Student: The target is the C2 domain of Copine-C from Dictyostelium discoideum: VTGKIEISAEEICQTNHHIFLSAEGIGLDKKDLFSSDPYYKIYKTNPNGEQLLVFQSIVIKSNVNPLWPELHMELEKFNGGDMFRELLIEVYDYDSIGAHDLIGITRTTTDAILRGVIEYPLIN

The starting minibinder is: MIKLSGAQQERARRLIEMNKRKAGSPEELRDKQIEALKDIRASGNFGEAELAYFDVIIANLQEANDFDMDFFDAVAYLKFLLASQ

Computed backbone of the complex, before any changes:
């Protein structure tokens, strides 16, 4: 376990259904670094197995417990209209010189994250 | 929810391409990204969540502490906005 990501979300219905999602990293530390510049990506997994990027956060500089700004998007774009579609969340440490380091991943669904504030262990 | 004019979309696409090619000086590219982000921010129907992303990205570009990281964020957000159209 290379840290945890805490997620909370809210669904709002106006013309189309929308999701507001907040994420916070907890203990996002790499063994060989004094600090991390973490960001996350969310992918949705299509029925054919293809993973499509739906959101990439900003980088939070020098913070192993980042609090990312809330994202807001149409639910259709977030999960394709399927509350049980697999969502893959990858957390990276930005590296200006080389490939960005993967801190860890977790898998969830929109249904799961809407049930309340949930901490997900990151697996590497 | 997010509405960009055709001109704003084209401007965003050009800035993404300029950053990909690393054309011009880093300061010139930074200034053009700040200008485009502020223009889009001011004219859109954005809520607090979207405005917070604009504000962090713009503030980081203005500080110019790490051009590569700041450009990475700006490009990612511009791509997100284009995909939302």

Tutor: All structures and binding changes here are computed predictions, with nothing measured in the lab.

Student: What happens to predicted binding if we go with E to D at position 50 and V to M at position 56 of the binder?

Tutor: It gets weaker, so the starting design stays. Both positions are in helix 3. E50 hydrogen-bonds to the target's H72, which the shorter D50 only grazes here, while M56 rests against the target's I58 as valine does. The lost bond may matter, but the substitutions come together, so neither can be singled out.

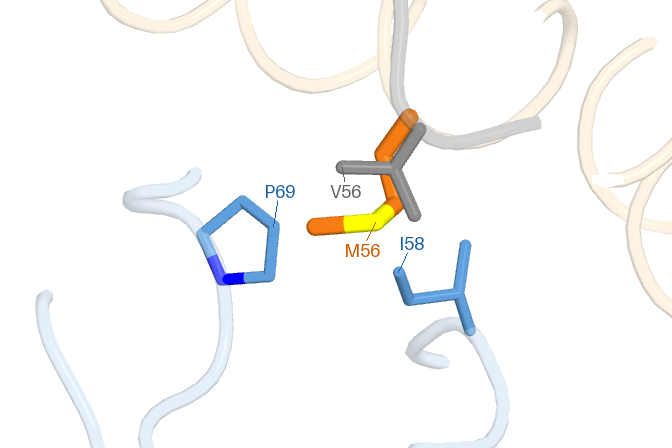
V to M at position 56 near the target's I58 and P69, with the old side chain gray, the new one orange and target residues blue. Each close-up shows one of several predicted models, with close polar atoms joined by dashes; the description keeps to bonds found in a majority of the models.

Student: Say whether S to N at position 84 hurts or helps predicted binding.

Tutor: It helps, and this variant becomes the best design so far. At the end of helix 4, S84 makes a backbone hydrogen bond to the target's K77, whereas N84 only brushes the target's M73 and K77. Those contacts don't explain the gain.

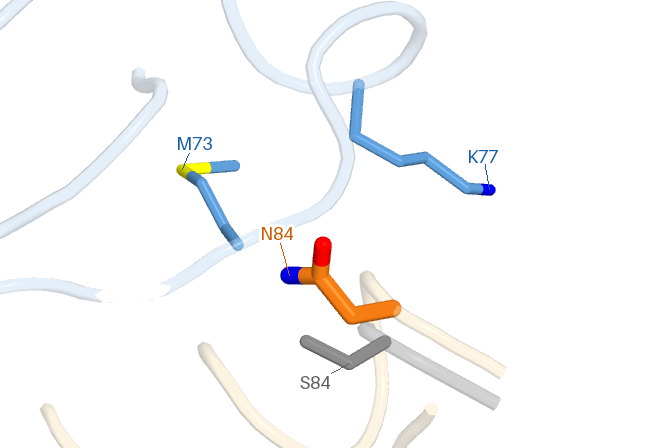
S to N at position 84, with the target's M73 and K77.

Student: Up, down, or flat: predicted binding after M to S at position 1, D to Q at position 68 and A to E at position 83?

Tutor: Far down, with no reliable placement on the target. In the best design so far, M1 lies against the target's H18, H72, M73 and E74, D68 makes a backbone hydrogen bond to its Y94, and A83 skims its K77. Any of the substitutions could be responsible.

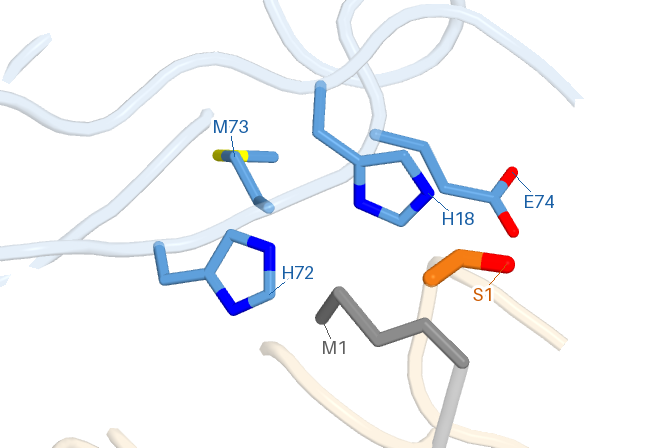
M to S at position 1, overlaid on the earlier design's pose, with the target's H18, H72, M73 and E74.

Student: What is expected to happen to binding with D to E at position 73?

Tutor: It gets much weaker. D73, in helix 4, sits against the target's I58 and V59 and hydrogen-bonds to the backbone of V59. E73 keeps only the I58 contact, although the binder's Y53 now reaches the target's E70. The charge is unchanged, so the likely trouble is length: an extra methylene carries the carboxylate past its backbone partner.

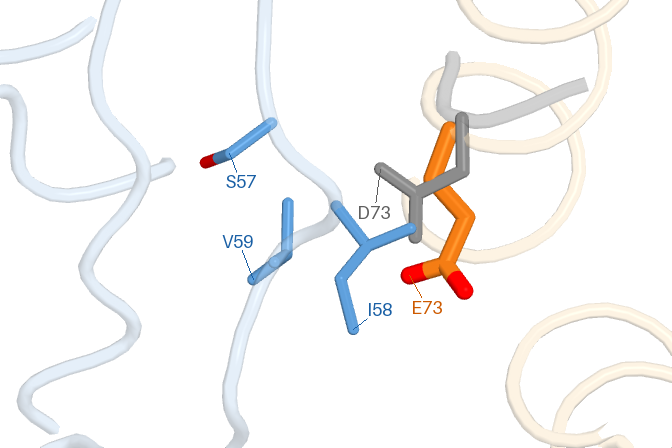
D to E at position 73, with the target's S57, I58 and V59.

Student: Do F to Y at position 72 and F to L at position 80 hurt or help predicted binding?

Tutor: They hurt badly. Both are in helix 4. Y72 keeps phenylalanine's contacts with the target's Y39, Q56, V59, Y94 and H100, and adds hydrogen bonds to Y39 and Q56. L80 keeps the target's F55 but loses L71 and M73. The binder's Y53 also moves its hydrogen bond from the backbone of the target's P69 to that of I58. Added hydrogen bonds evidently don't guarantee a better design.

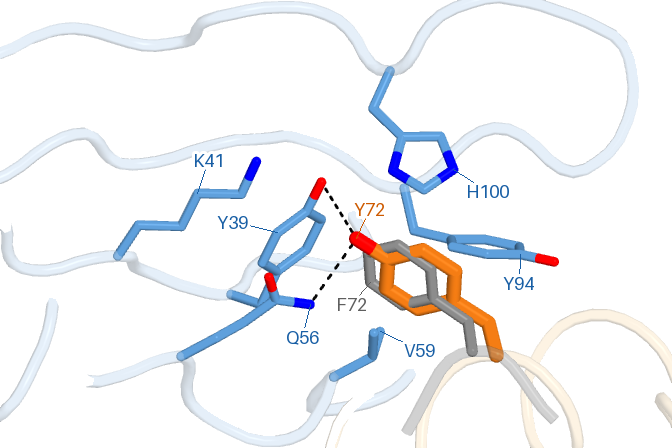
F to Y at position 72, with the target's Y39, K41, Q56, V59, Y94 and H100.

Student: Up, down, or flat for modelled binding after F to I at position 80?

Tutor: Sharply down. Like leucine, isoleucine touches the target's F55 but misses L71 and M73, and the binder's A49 also loses the target's E70. This substitution stands alone, so it suggests that being hydrophobic isn't enough here. The patch seems to need the reach and broad face of the ring.

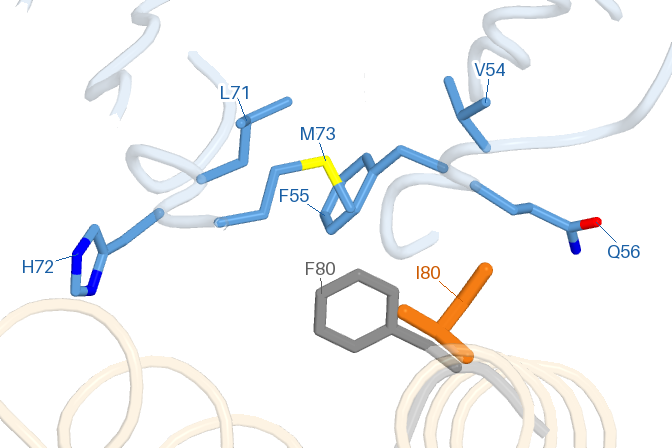
F to I at position 80, with the target's V54, F55, Q56, L71, H72 and M73.

Student: What happens to predicted binding with D to T at position 66?

Tutor: It gets much weaker, and the binder has no dependable pose. D66, in the loop before helix 4, makes only glancing contact with the target's K61, which hardly explains such a loss. Its negative charge may suit that lysine, or aspartate may help shape the loop.

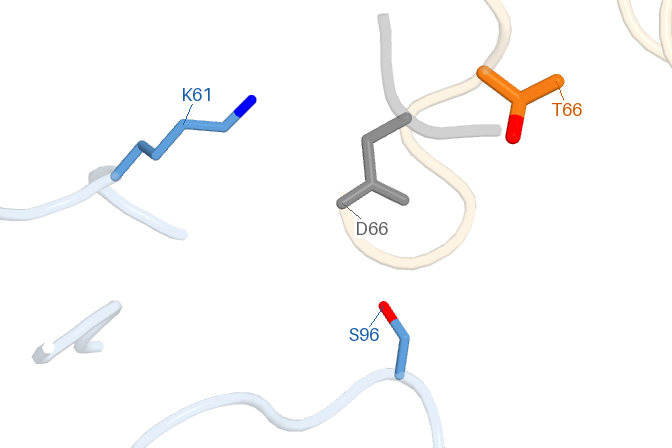
D to T at position 66, overlaid on the earlier design's pose, with the target's K61 and S96.

Student: Say whether predicted binding is hurt or helped by I to M at position 57, N to R at position 65 and F to L at position 80.

Tutor: It is hurt. M57, in helix 3, meets the target's I58 as isoleucine does. Loop residue N65 has no lasting contact, while R65 brings a positive charge just within reach of the target's K61. L80 again loses the target's L71 and M73, making it a plausible cause, though not an isolated one.

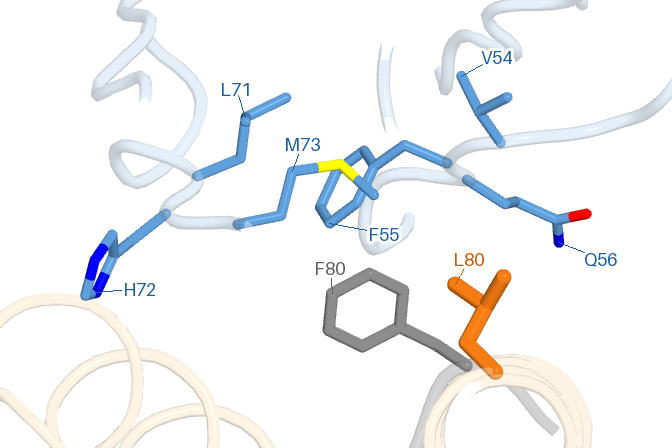
F to L at position 80, with the target's V54, F55, Q56, L71, H72 and M73.

Student: Is predicted binding up, down, or flat after A to Q at position 76?

Tutor: Down. Both side chains lie against the target's Q56 from helix 4, so the longer one finds no new partner. Perhaps a small residue lets the helix sit closer, though the contacts don't show that.

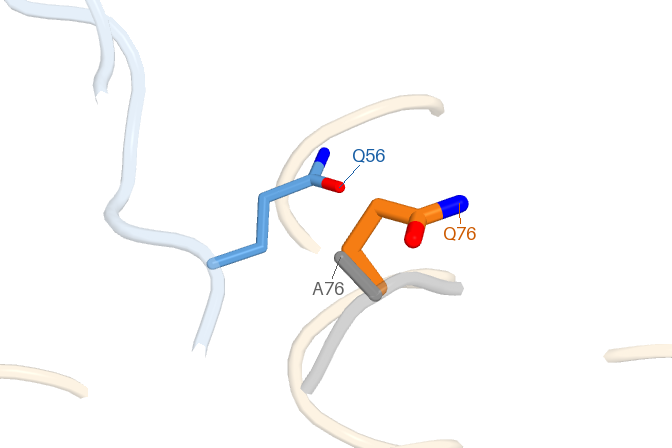
A to Q at position 76, with the target's Q56.

Student: What does the prediction say about binding if we go with K to E at position 20 and A to V at position 49?

Tutor: It improves, and both substitutions join N84 in the best design so far. Position 20, in helix 1, has no persistent target contact either way. In helix 3, A49 touches only the target's E70, while V49 also reaches F20, L71 and H72. The binder's Y53 switches its hydrogen bond from the target's P69 backbone to that of I58, and the binder's V56 slips off I58. Valine's extra nonpolar bulk plausibly fills space, but the charge reversal could contribute too.

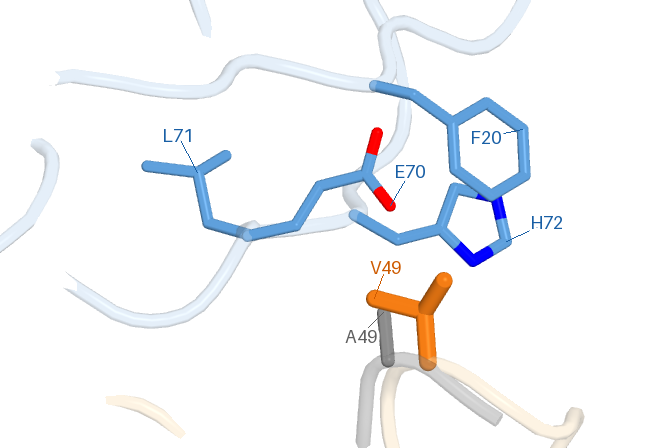
A to V at position 49, with the target's F20, E70, L71 and H72.

Student: Are F to M at position 54 and N to Q at position 60 expected to hurt or help binding?

Tutor: They hurt greatly, leaving no trustworthy pose. Neither original residue, both in helix 3, touches the target consistently, so the contacts offer no explanation. One or both may support the binder's own fold.

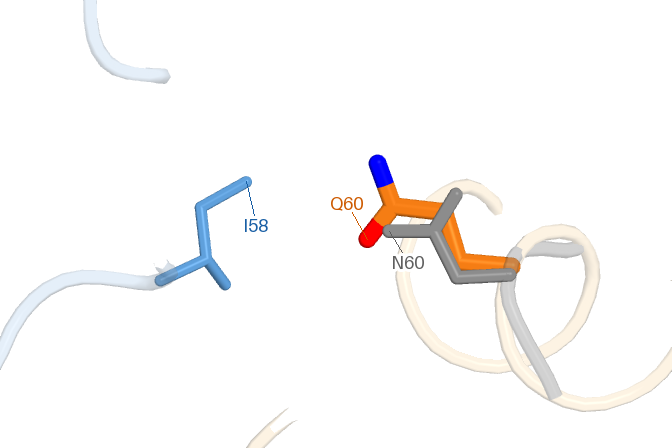
N to Q at position 60, overlaid on the earlier design's pose, with the target's I58.

Student: Up, down, or flat: computed binding after M to K at position 1, N to Q at position 65 and Q to W at position 85?

Tutor: Down. M1's light contacts with the target's N16, H18 and E74 disappear with lysine, and position 65 stays out of steady contact. At the binder's tail, Q85 grazes the target's K77, while W85 grazes H72 instead, so the large ring finds little to settle against. These small shifts don't identify a cause.

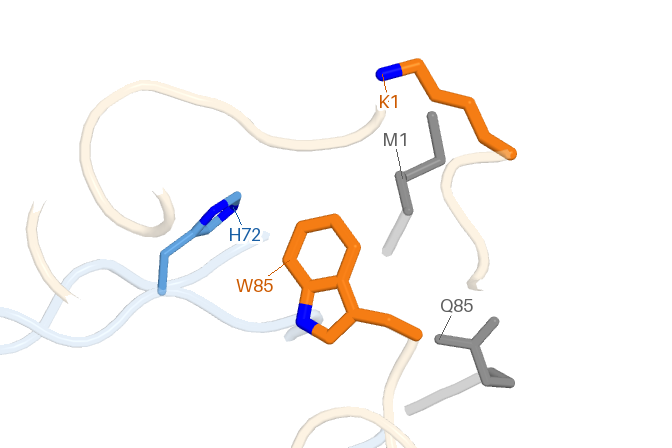
M to K at position 1 and Q to W at position 85, with the old binder overlaid on the new pose and the target's H72.

Student: What happens to predicted binding if we go with N to A at position 84?

Tutor: Nothing really; it's roughly unchanged, and we keep N84. Asparagine rests on the target's K77 in the best design so far, while alanine scarcely reaches it and the binder's Y53 picks up the target's E70. The amide therefore seems dispensable.

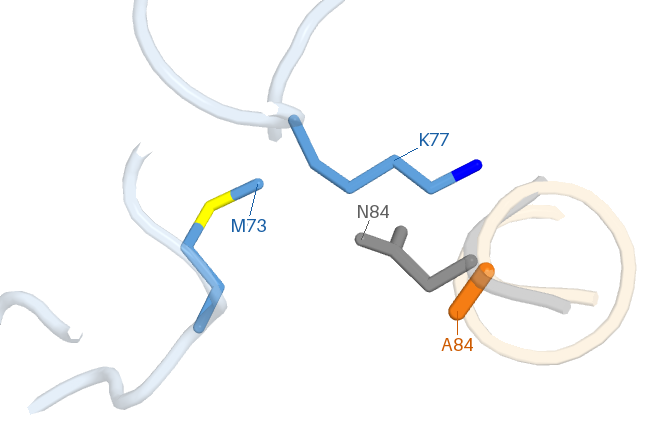
N to A at position 84, with the target's M73 and K77.

Student: Say whether A to L at position 36, E to D at position 50 and F to I at position 71 hurt or help predicted binding.

Tutor: They help, and all three carry into the best design so far. Positions 36, in helix 2, and 71, in helix 4, have no steady target contact before or after. This time D50 keeps the hydrogen bond to the target's H72, so aspartate can reach it after all. The binder's M1 gains the target's H72 and M73 and its F80 gains L71, while its V49 loses H72. Repacking within the binder may adjust the fit, but no single substitution earns the credit.

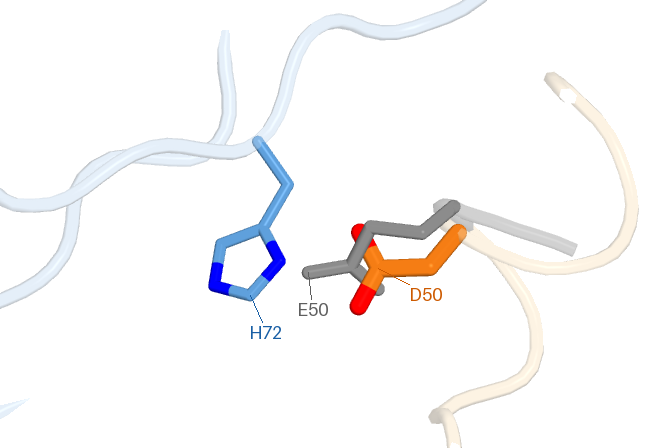
E to D at position 50, with the target's H72.

Student: Does predicted binding go up, down, or stay flat after Y to F at position 53 and V to A at position 56?

Tutor: Down. F53 still lies against the target's F55, I58 and P69, but without a hydroxyl it cannot hydrogen-bond to the I58 backbone. A56 gives up valine's faint touch on I58. The binder's F80 loses the target's L71, though its D70 gains a salt bridge to K61. The missing hydroxyl is a reasonable suspect, but it isn't tested alone.

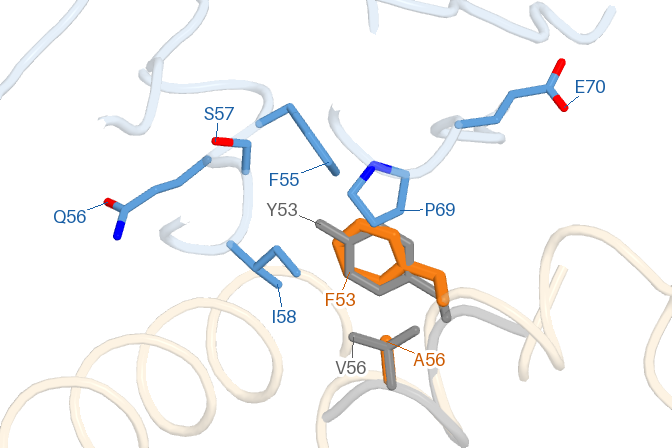
Y to F at position 53 and V to A at position 56, with the target's F55, Q56, S57, I58, P69 and E70.

Student: What happens to modelled binding with M to T at position 1 and M to V at position 69?

Tutor: It stays about the same, so neither is kept. T1 loses the target's H18, H72 and M73, but stays on E74 and hydrogen-bonds to it. In helix 4, V69 loses the target's D37 while keeping V59, K61 and Y94, including the backbone hydrogen bond to Y94. A smaller hydrophobic side chain appears adequate there, at least in this pairing.

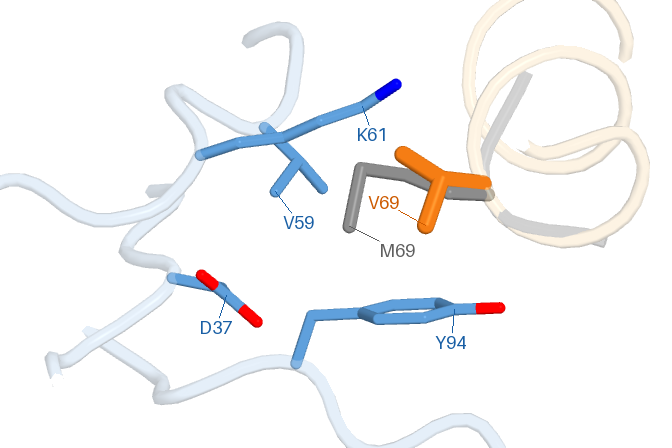
M to V at position 69, with the target's D37, V59, K61 and Y94.

Student: Do M to Q at position 69 and F to H at position 72 hurt or help, by the prediction?

Tutor: They hurt severely, and no convincing pose remains. M69 and F72 normally share the target's V59 and Y94, with F72 also meeting Y39, Q56 and H100. Making both more polar probably weakens the cover over this largely nonpolar patch.

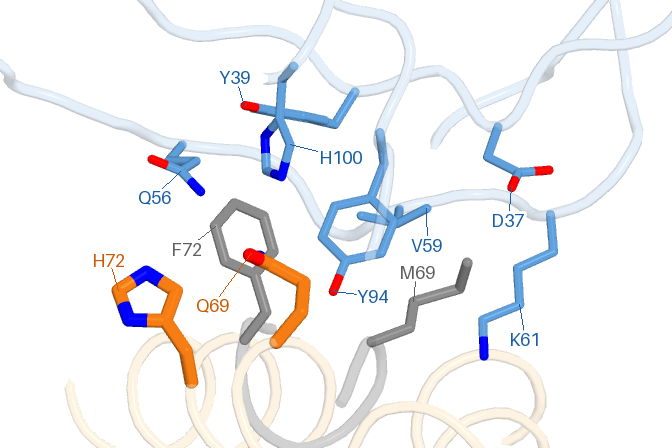
M to Q at position 69 and F to H at position 72, with the target's D37, Y39, Q56, V59, K61, Y94 and H100.

Student: Up, down, or flat: predicted binding after Y to F at position 53, M to Q at position 69 and A to E at position 76?

Tutor: Far down, with the binder's placement uncertain. The variant removes the hydroxyl that bonds to the target's I58 backbone, puts an amide by its V59 and Y94, and adds bulk and charge by its Q56. Each echoes an earlier loss, but their shares can't be separated.

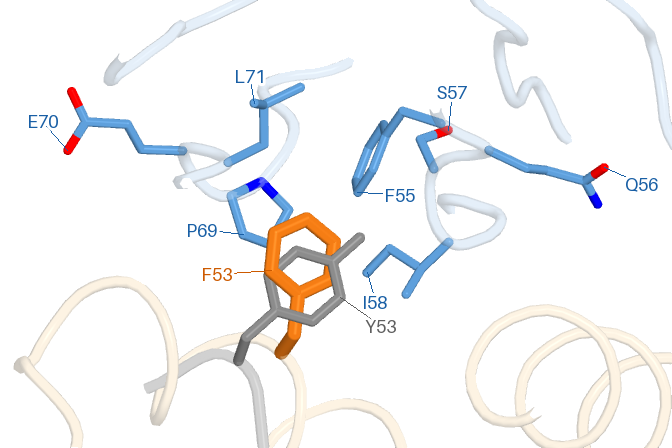
Y to F at position 53, with the target's F55, Q56, S57, I58, P69, E70 and L71.

Student: What happens to expected binding with D to V at position 68 and F to I at position 72?

Tutor: It gets much weaker, again without a reliable pose. D68 makes its backbone hydrogen bond to the target's Y94 from the start of helix 4, where aspartate often stabilizes a helix and valine is less suitable. Isoleucine also lacks the flat ring that F72 sets among the target's Y39, Y94 and H100. Either change could matter.

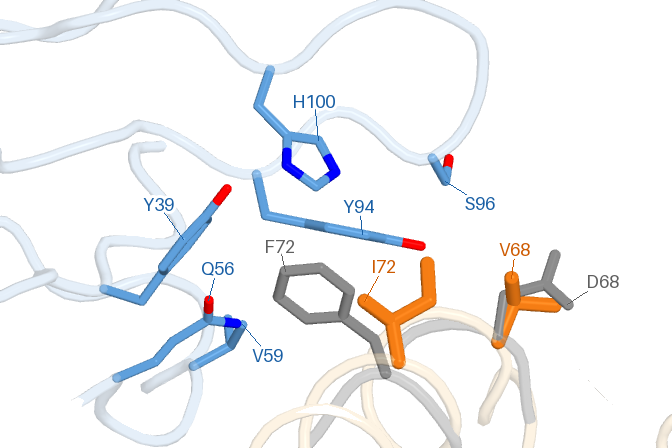
F to I at position 72 and D to V at position 68, with the target's Y39, Q56, V59, Y94, S96 and H100.

Student: Which design is best overall?

Tutor: The one with E20, L36, V49, D50, I71 and N84. It is predicted to bind far better than the start, with a confidently modelled interface: MIKLSGAQQERARRLIEMNERKAGSPEELRDKQIELLKDIRASGNFGEVDLAYFDVIIANLQEANDFDMDIFDAVAYLKFLLANQ

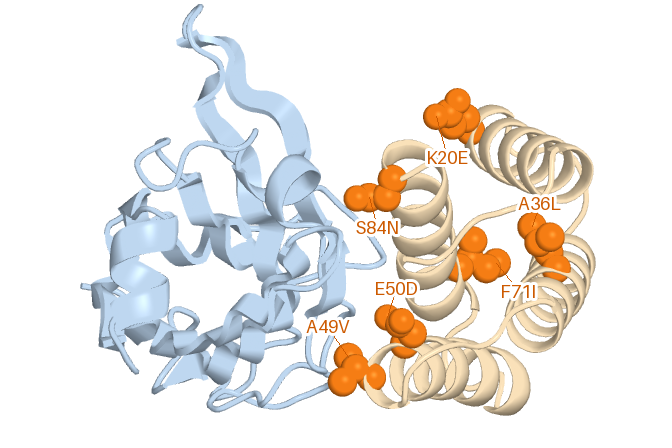
The whole final complex, with the target pale blue, the binder pale orange and side chains that differ from the start as orange spheres.

Student: So what does this target want from a binder?

Tutor: The predictions favor an interface carried by helices 3 and 4. The clearest preferences are the binder's F80 across the target's F55, L71 and M73, a short acidic D73 bonding to the target's V59 backbone, a small A76 against its Q56, and D66 in the preceding loop.

On evidence from combined substitutions, they also favor the binder's F72 and a hydrophobic residue at 69 over the target's V59 and Y94, with D68 alongside. In helix 3, they favor Y53 with its hydroxyl toward the target's backbone, V49 by the target's F20, and an acid at 50 that reaches its H72. Binder positions 1 and 84 look more tolerant.

They argue against aliphatic replacements for F80, longer side chains at 73 or 76, and making 69 and 72 polar. Even residues with little target contact call for care, since changing them accompanies both predicted gains and large predicted losses.